User: The target is DNA polymerase III subunit chi from Aeromonadaceae: MNTGCFHLLPNDDAGLLEQWVCRLATDCYRQGLGVFIYTPDQAQAEAIDERLWQQEADSFVAHNLQGEGPRQGAPVVIGWQPPQGGRAVLINLAPEAPAFARRFGQLHDFVPASDAGKQQARERFKAYRQAGFELTTAPVPLHTQDA

The starting design is a 94-residue minibinder: EKLFVLPGIEDNRNKLVITDEDGEPVVTIFLEEDPETGDQYIRVEKNESEVAAELEREILEEFERRNPKSKGGKKFDLKRFGFDLRLKLRRANR

Here is the predicted structure of the unmutated complex.
Amino acid sequence: MNTGCFHLLPNDDAGLLEQWVCRLATDCYRQGLGVFIYTPDQAQAEAIDERLWQQEADSFVAHNLQGEGPRQGAPVVIGWQPPQGGRAVLINLAPEAPAFARRFGQLHDFVPASDAGKQQARERFKAYRQAGFELTTAPVPLHTQDA
Amino acid sequence: EKLFVLPGIEDNRNKLVITDEDGEPVVTIFLEEDPETGDQYIRVEKNESEVAAELEREILEEFERRNPKSKGGKKFDLKRFGFDLRLKLRRANR
């Protein structure tokens, strides 16, 4: 069964998005799940890679950029190209639903606050539902202590 | 041969693992603290390769540079150390 959650962003601050992506990846990592974080470009992949490295000291999450790690990769891999290997969780930051999304049992996607972003998210939501995902939504709190 | 730095956790202790391309550990670095004094030191585990021995030497030298004994009480930042090492290895891999 393929399941997914669309996380509803309260604003379009890049810092909030990246923080929440890292939180999701960390939670999945702690559950023993492999994670692929898919980004639209190299710059965003590098930003998330760095944030995962520099987040709080008690949050050592084994990760690497796709192509810059051991052959099988770390439990968490970040890339802007289709994934190599198999992981259970996809965190999507690309504007269009990835063709490879069905290869993952668990999906996380986002609904931006802008009207244009919401429309793109509606198109991704429709694509995932047509691909057989069972989807839910959850709000992203403005402050991490509210989560 | 290409080497990669991965942060990790072992027995609730933060660590850095330098692996080869197959993901096999070459060097593992643990940050430890004397519970009585708060003095910090690193413990290095390595395989039998000459690469591991050279890495160990370089790592210990860099730790001493960043955590000189005369400045006791200063906190060593293992994550920053690992980030810098990762960048160095990324350049060497290319």

How does it sit on the target?

Reply: Every structure and outcome here comes from prediction, with nothing measured. The binder's first two strands and second helix gather around target Trp53 and Phe60, and binder Lys79 hydrogen-bonds to the nearby target backbone. Binder Phe4 lies against the target's Glu68–Pro70 loop. Binder Asp22, Arg86 and Arg90 form salt bridges with target Arg71, Asp49 and Glu68, respectively.

User: Would R90Y make this binder worse or better at binding?

Reply: Far worse, by prediction. Arg90, on the binder's second helix, pairs with target Glu68, and with tyrosine the binder cannot be placed reliably. Losing the positive charge is a likely cause.

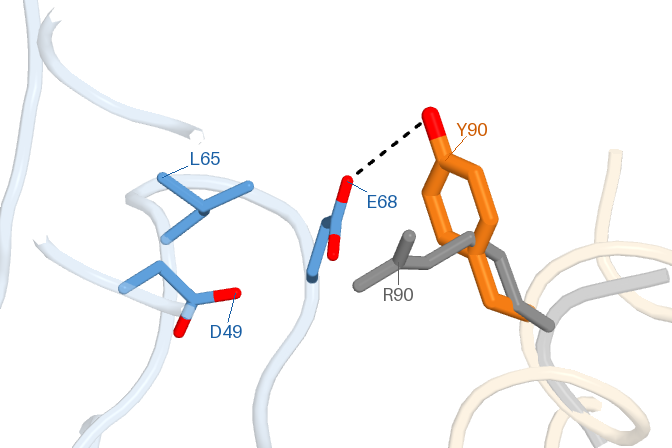
R90Y near target Asp49, Leu65 and Glu68, with the old side chain gray, the new one orange and target residues blue. Each close-up shows one of several predicted models, with close polar atoms joined by dashes; only those that persist from model to model count as bonds in the text.

User: Would K15F be a gain or a loss for binding?

Reply: A predicted gain, so this variant becomes the parent sequence for further substitutions. Lysine and phenylalanine at this second-strand position both only graze target Phe60, while binder Lys79 and Arg90 lose some contact. The contacts don't explain the improvement.

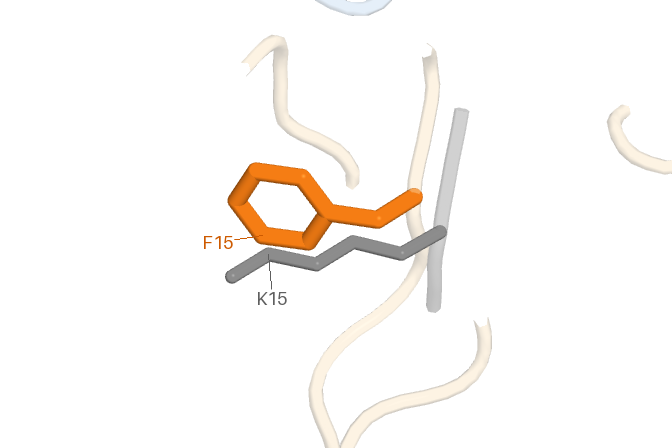
K15F, with no target residue close enough to be drawn.

User: Does the R86Y variant weaken or strengthen the association?

Reply: It greatly strengthens the modelled association and is carried forward. On the second helix, tyrosine replaces the salt bridge to target Asp49 with a hydrogen bond and rests against both Asp49 and Trp53. Binder Arg90 also gains a salt bridge to target Glu46. A ring with a polar tip plausibly suits this spot between a tryptophan and an acid.

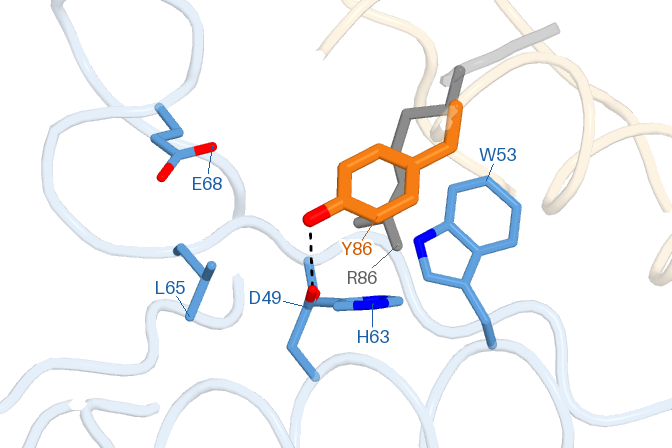
R86Y among target Asp49, Trp53, His63, Leu65 and Glu68.

User: Does F83M weaken or strengthen binding?

Reply: It weakens predicted binding, so the parent sequence stands. Methionine on the second helix touches target Glu50, Trp53 and Gln54 just as phenylalanine does, leaving the cause unclear.

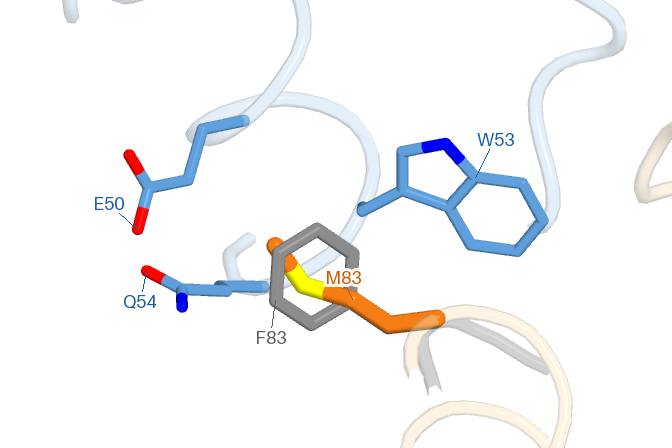
F83M beside target Glu50, Trp53 and Gln54.

User: What's the verdict on N14D with R90H?

Reply: Unfavorable: much weaker computed binding, with no dependable placement. In the parent sequence, second-strand Asn14 touches target Phe60, and Arg90 bridges target Glu46 and Glu68. Adding an acid and swapping arginine for mostly neutral histidine could both hurt near an acidic surface, but their effects can't be separated.

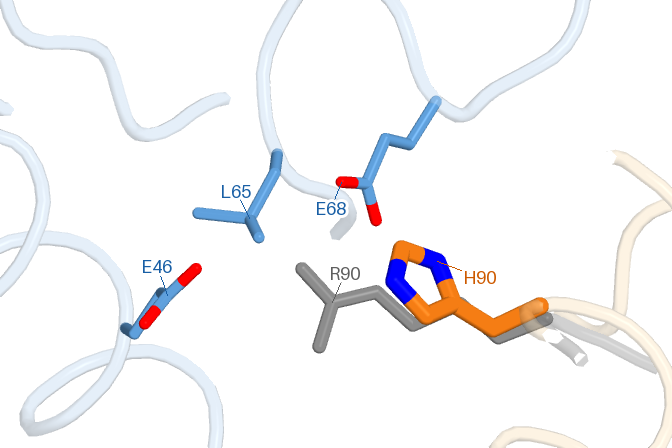
R90H near target Glu46, Leu65 and Glu68.

User: Does the F83R variant show enhanced affinity over the parent sequence?

Reply: No, predicted affinity is comparable, and binder Phe83 stays. Arginine keeps the contacts with target Glu50, Trp53 and Gln54 and adds a salt bridge to Glu50. The cost of pulling those charges from water may offset their attraction.

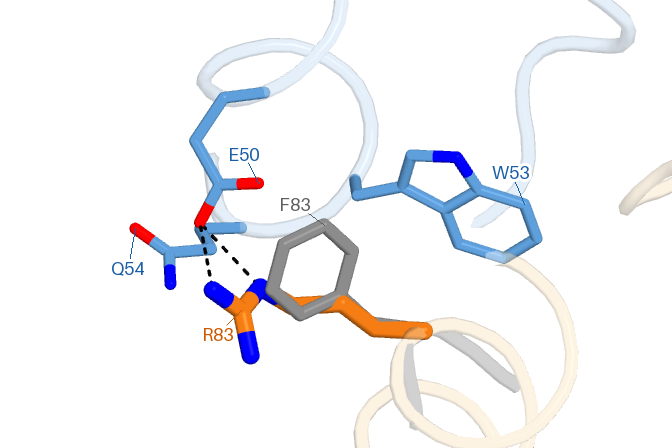
F83R beside target Glu50, Trp53 and Gln54.

User: Would T19S with L78F make binding worse or better?

Reply: Worse in the prediction, so neither is kept. Serine on the second strand, like threonine, only brushes target Pro70. Phenylalanine on the second helix meets target Phe60 as leucine does, while binder Phe83 loses contact with target Gln54. The larger ring may nudge the helix, or serine may support the strand less well.

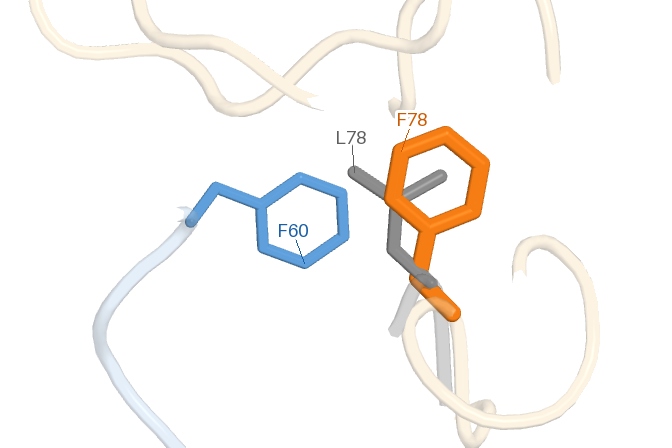
L78F next to target Phe60.

User: Would I9Y with T19V be a gain or a loss?

Reply: A computed gain, and both join the parent sequence. Binder Ile9, on the first strand, leans on target Phe60, whereas Tyr9 lies against target Arg30 and makes a backbone hydrogen bond to target Tyr29. Binder Val19 settles onto target Pro70, and binder Pro7 gains a backbone hydrogen bond with target Ala62. Better nonpolar contact and backbone pairing may both help, though neither substitution can be credited alone.

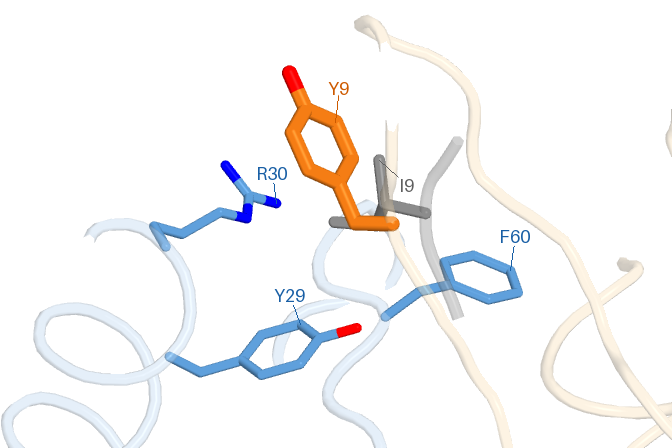
I9Y with target Tyr29, Arg30 and Phe60.

User: Does the P7V variant weaken or strengthen the association?

Reply: It weakens the modelled association and is dropped. First-strand Pro7 nestles against target Trp53 and the stretch from Phe60 to His63. Valine loses target Ala62 and His63, including the backbone hydrogen bond, and binder Leu16 loses target Trp53 and Phe60. Proline's rigid ring probably holds a shape that fits here.

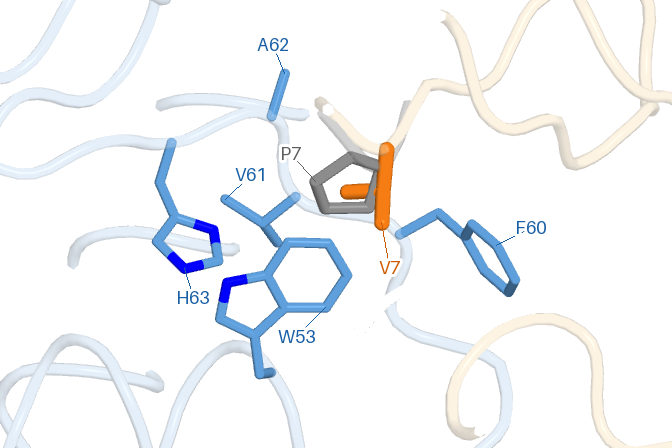
P7V among target Trp53, Phe60, Val61, Ala62 and His63.

User: Does F4L weaken or strengthen binding?

Reply: It sharply weakens predicted binding, so binder Phe4 stays. Its ring, on the first strand, spans target Glu68, Gly69 and Pro70, while leucine misses Pro70. Aromatic faces sit well against proline and flat stretches of backbone, which may explain why another hydrophobic residue falls short.

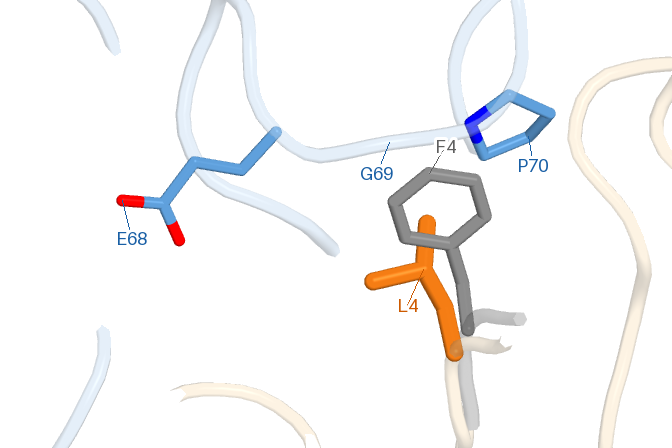
F4L beside target Glu68, Gly69 and Pro70.

User: What's the binding verdict on F83S?

Reply: Indifferent: no real change is predicted, and the parent sequence stands. Serine keeps contact with target Trp53 but gives up Glu50 and Gln54. A large side chain seems unnecessary here, so the missing ring alone cannot explain methionine's result.

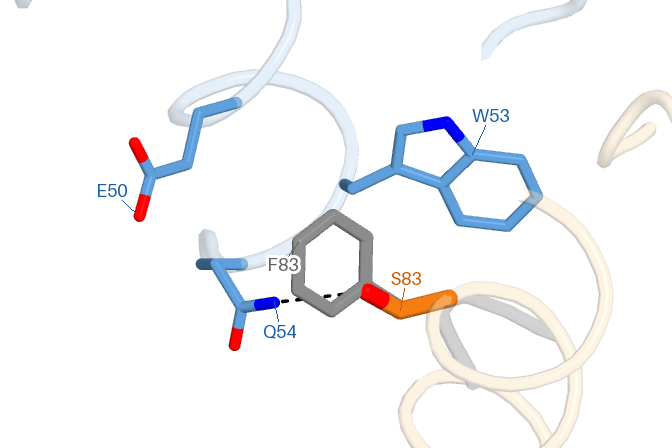
F83S beside target Glu50, Trp53 and Gln54.

User: Does the E21Q variant show enhanced affinity?

Reply: No, expected affinity is comparable, so binder Glu21 stays. This loop residue holds target Arg71 through a salt bridge and a hydrogen bond between backbones. Glutamine keeps only the latter, suggesting that the charge is dispensable.

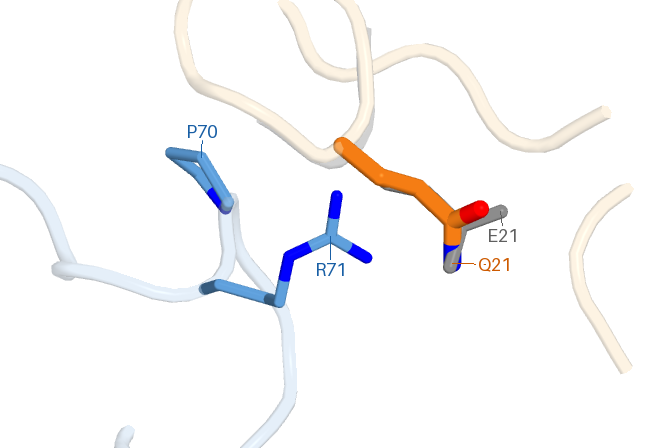
E21Q near target Pro70 and Arg71.

User: Would E21Y make binding worse or better?

Reply: Neither, as modelled, and it isn't adopted. Tyrosine retains the backbone bond and trades the salt bridge for contact along target Pro70 and Arg71, apparently an even exchange.

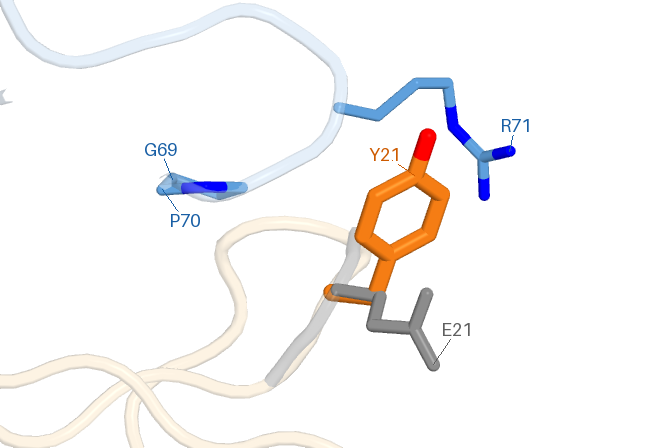
E21Y near target Gly69, Pro70 and Arg71.

User: Would E21I be a gain or a loss?

Reply: Neither one is predicted, so the parent sequence is unchanged. Isoleucine loses the salt bridge but rests against target Arg71 and keeps the backbone bond. That bond needs no particular side chain, which probably explains the tolerance.

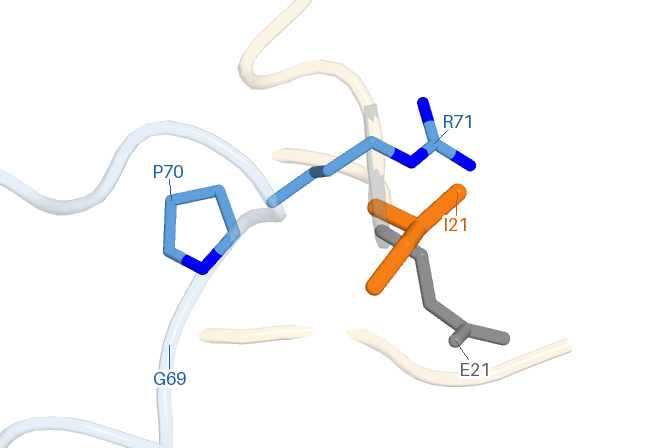
E21I near target Gly69, Pro70 and Arg71.

User: Does the L16E variant weaken or strengthen the association?

Reply: It severely weakens the predicted association and is discarded. Binder Leu16, on the second strand, contacts target Trp53 and Phe60, and glutamate leaves no trustworthy bound arrangement. Burying a charge against these rings is probably too costly.

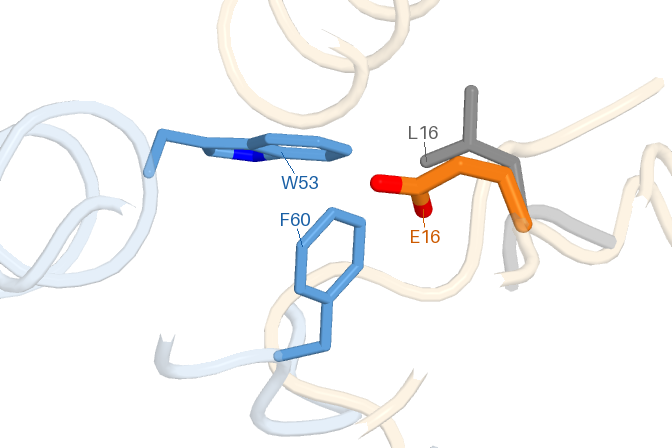
L16E laid onto the parent sequence's pose, with target Trp53 and Phe60.

User: Does G82Y weaken or strengthen binding?

Reply: It greatly weakens computed binding, so binder Gly82 stays. This second-helix glycine scarcely reaches target Trp53, whereas tyrosine presses against Trp53 and Phe60, and other residues on the helix gain contacts too. However, binder Leu6 loses target Ala74, and binder Pro7 loses target Val61 and its backbone bond to Ala62. The added bulk seems to wedge the first strand away.

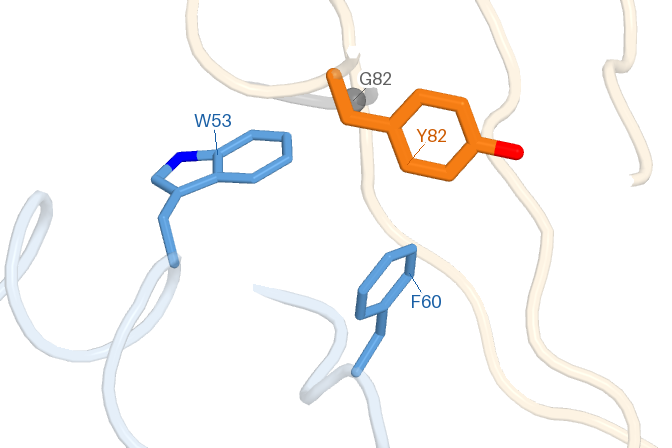
G82Y beside target Trp53 and Phe60.

User: Which design comes out best overall?

Reply: The variant carrying I9Y, K15F, T19V and R86Y, which has a confidently modelled interface and is predicted to bind far better than the start.

Its sequence is: EKLFVLPGYEDNRNFLVIVDEDGEPVVTIFLEEDPETGDQYIRVEKNESEVAAELEREILEEFERRNPKSKGGKKFDLKRFGFDLYLKLRRANR

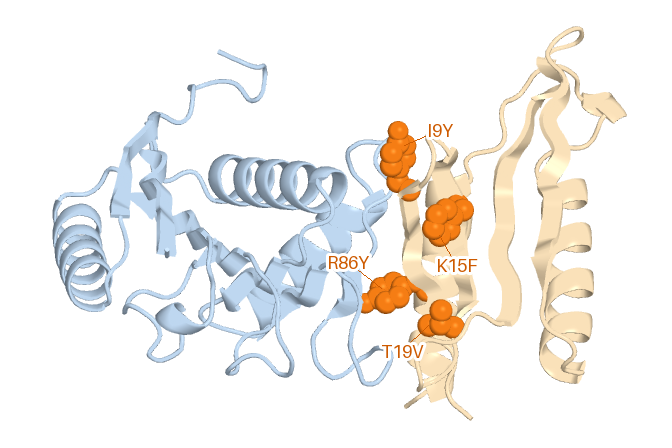
The final complex, with the target pale blue, the binder pale orange and side chains that differ from the start as orange spheres.

User: What does this target want from a binder?

Reply: The predictions favor a close nonpolar fit around target Trp53 and Phe60, with proline at binder position 7, leucine at 16 and little bulk at 82. They also favor an aromatic ring at binder position 4 against the target's Glu68–Pro70 loop, tyrosine at 86 beside target Asp49, and arginine at 90 facing target Glu46 and Glu68.

On the binder, Tyr9 and Val19 are favored as a pair, and Phe15 for unclear reasons. Lys79 bonds to the target backbone, but no variant tests it. Position 21 accepts varied side chains, and 83 accepts arginine or serine, though methionine fares worse.

The predictions argue against a negative charge at binder position 16, removing the positive charge at 90, and adding bulk that wins local contacts at the first strand's expense.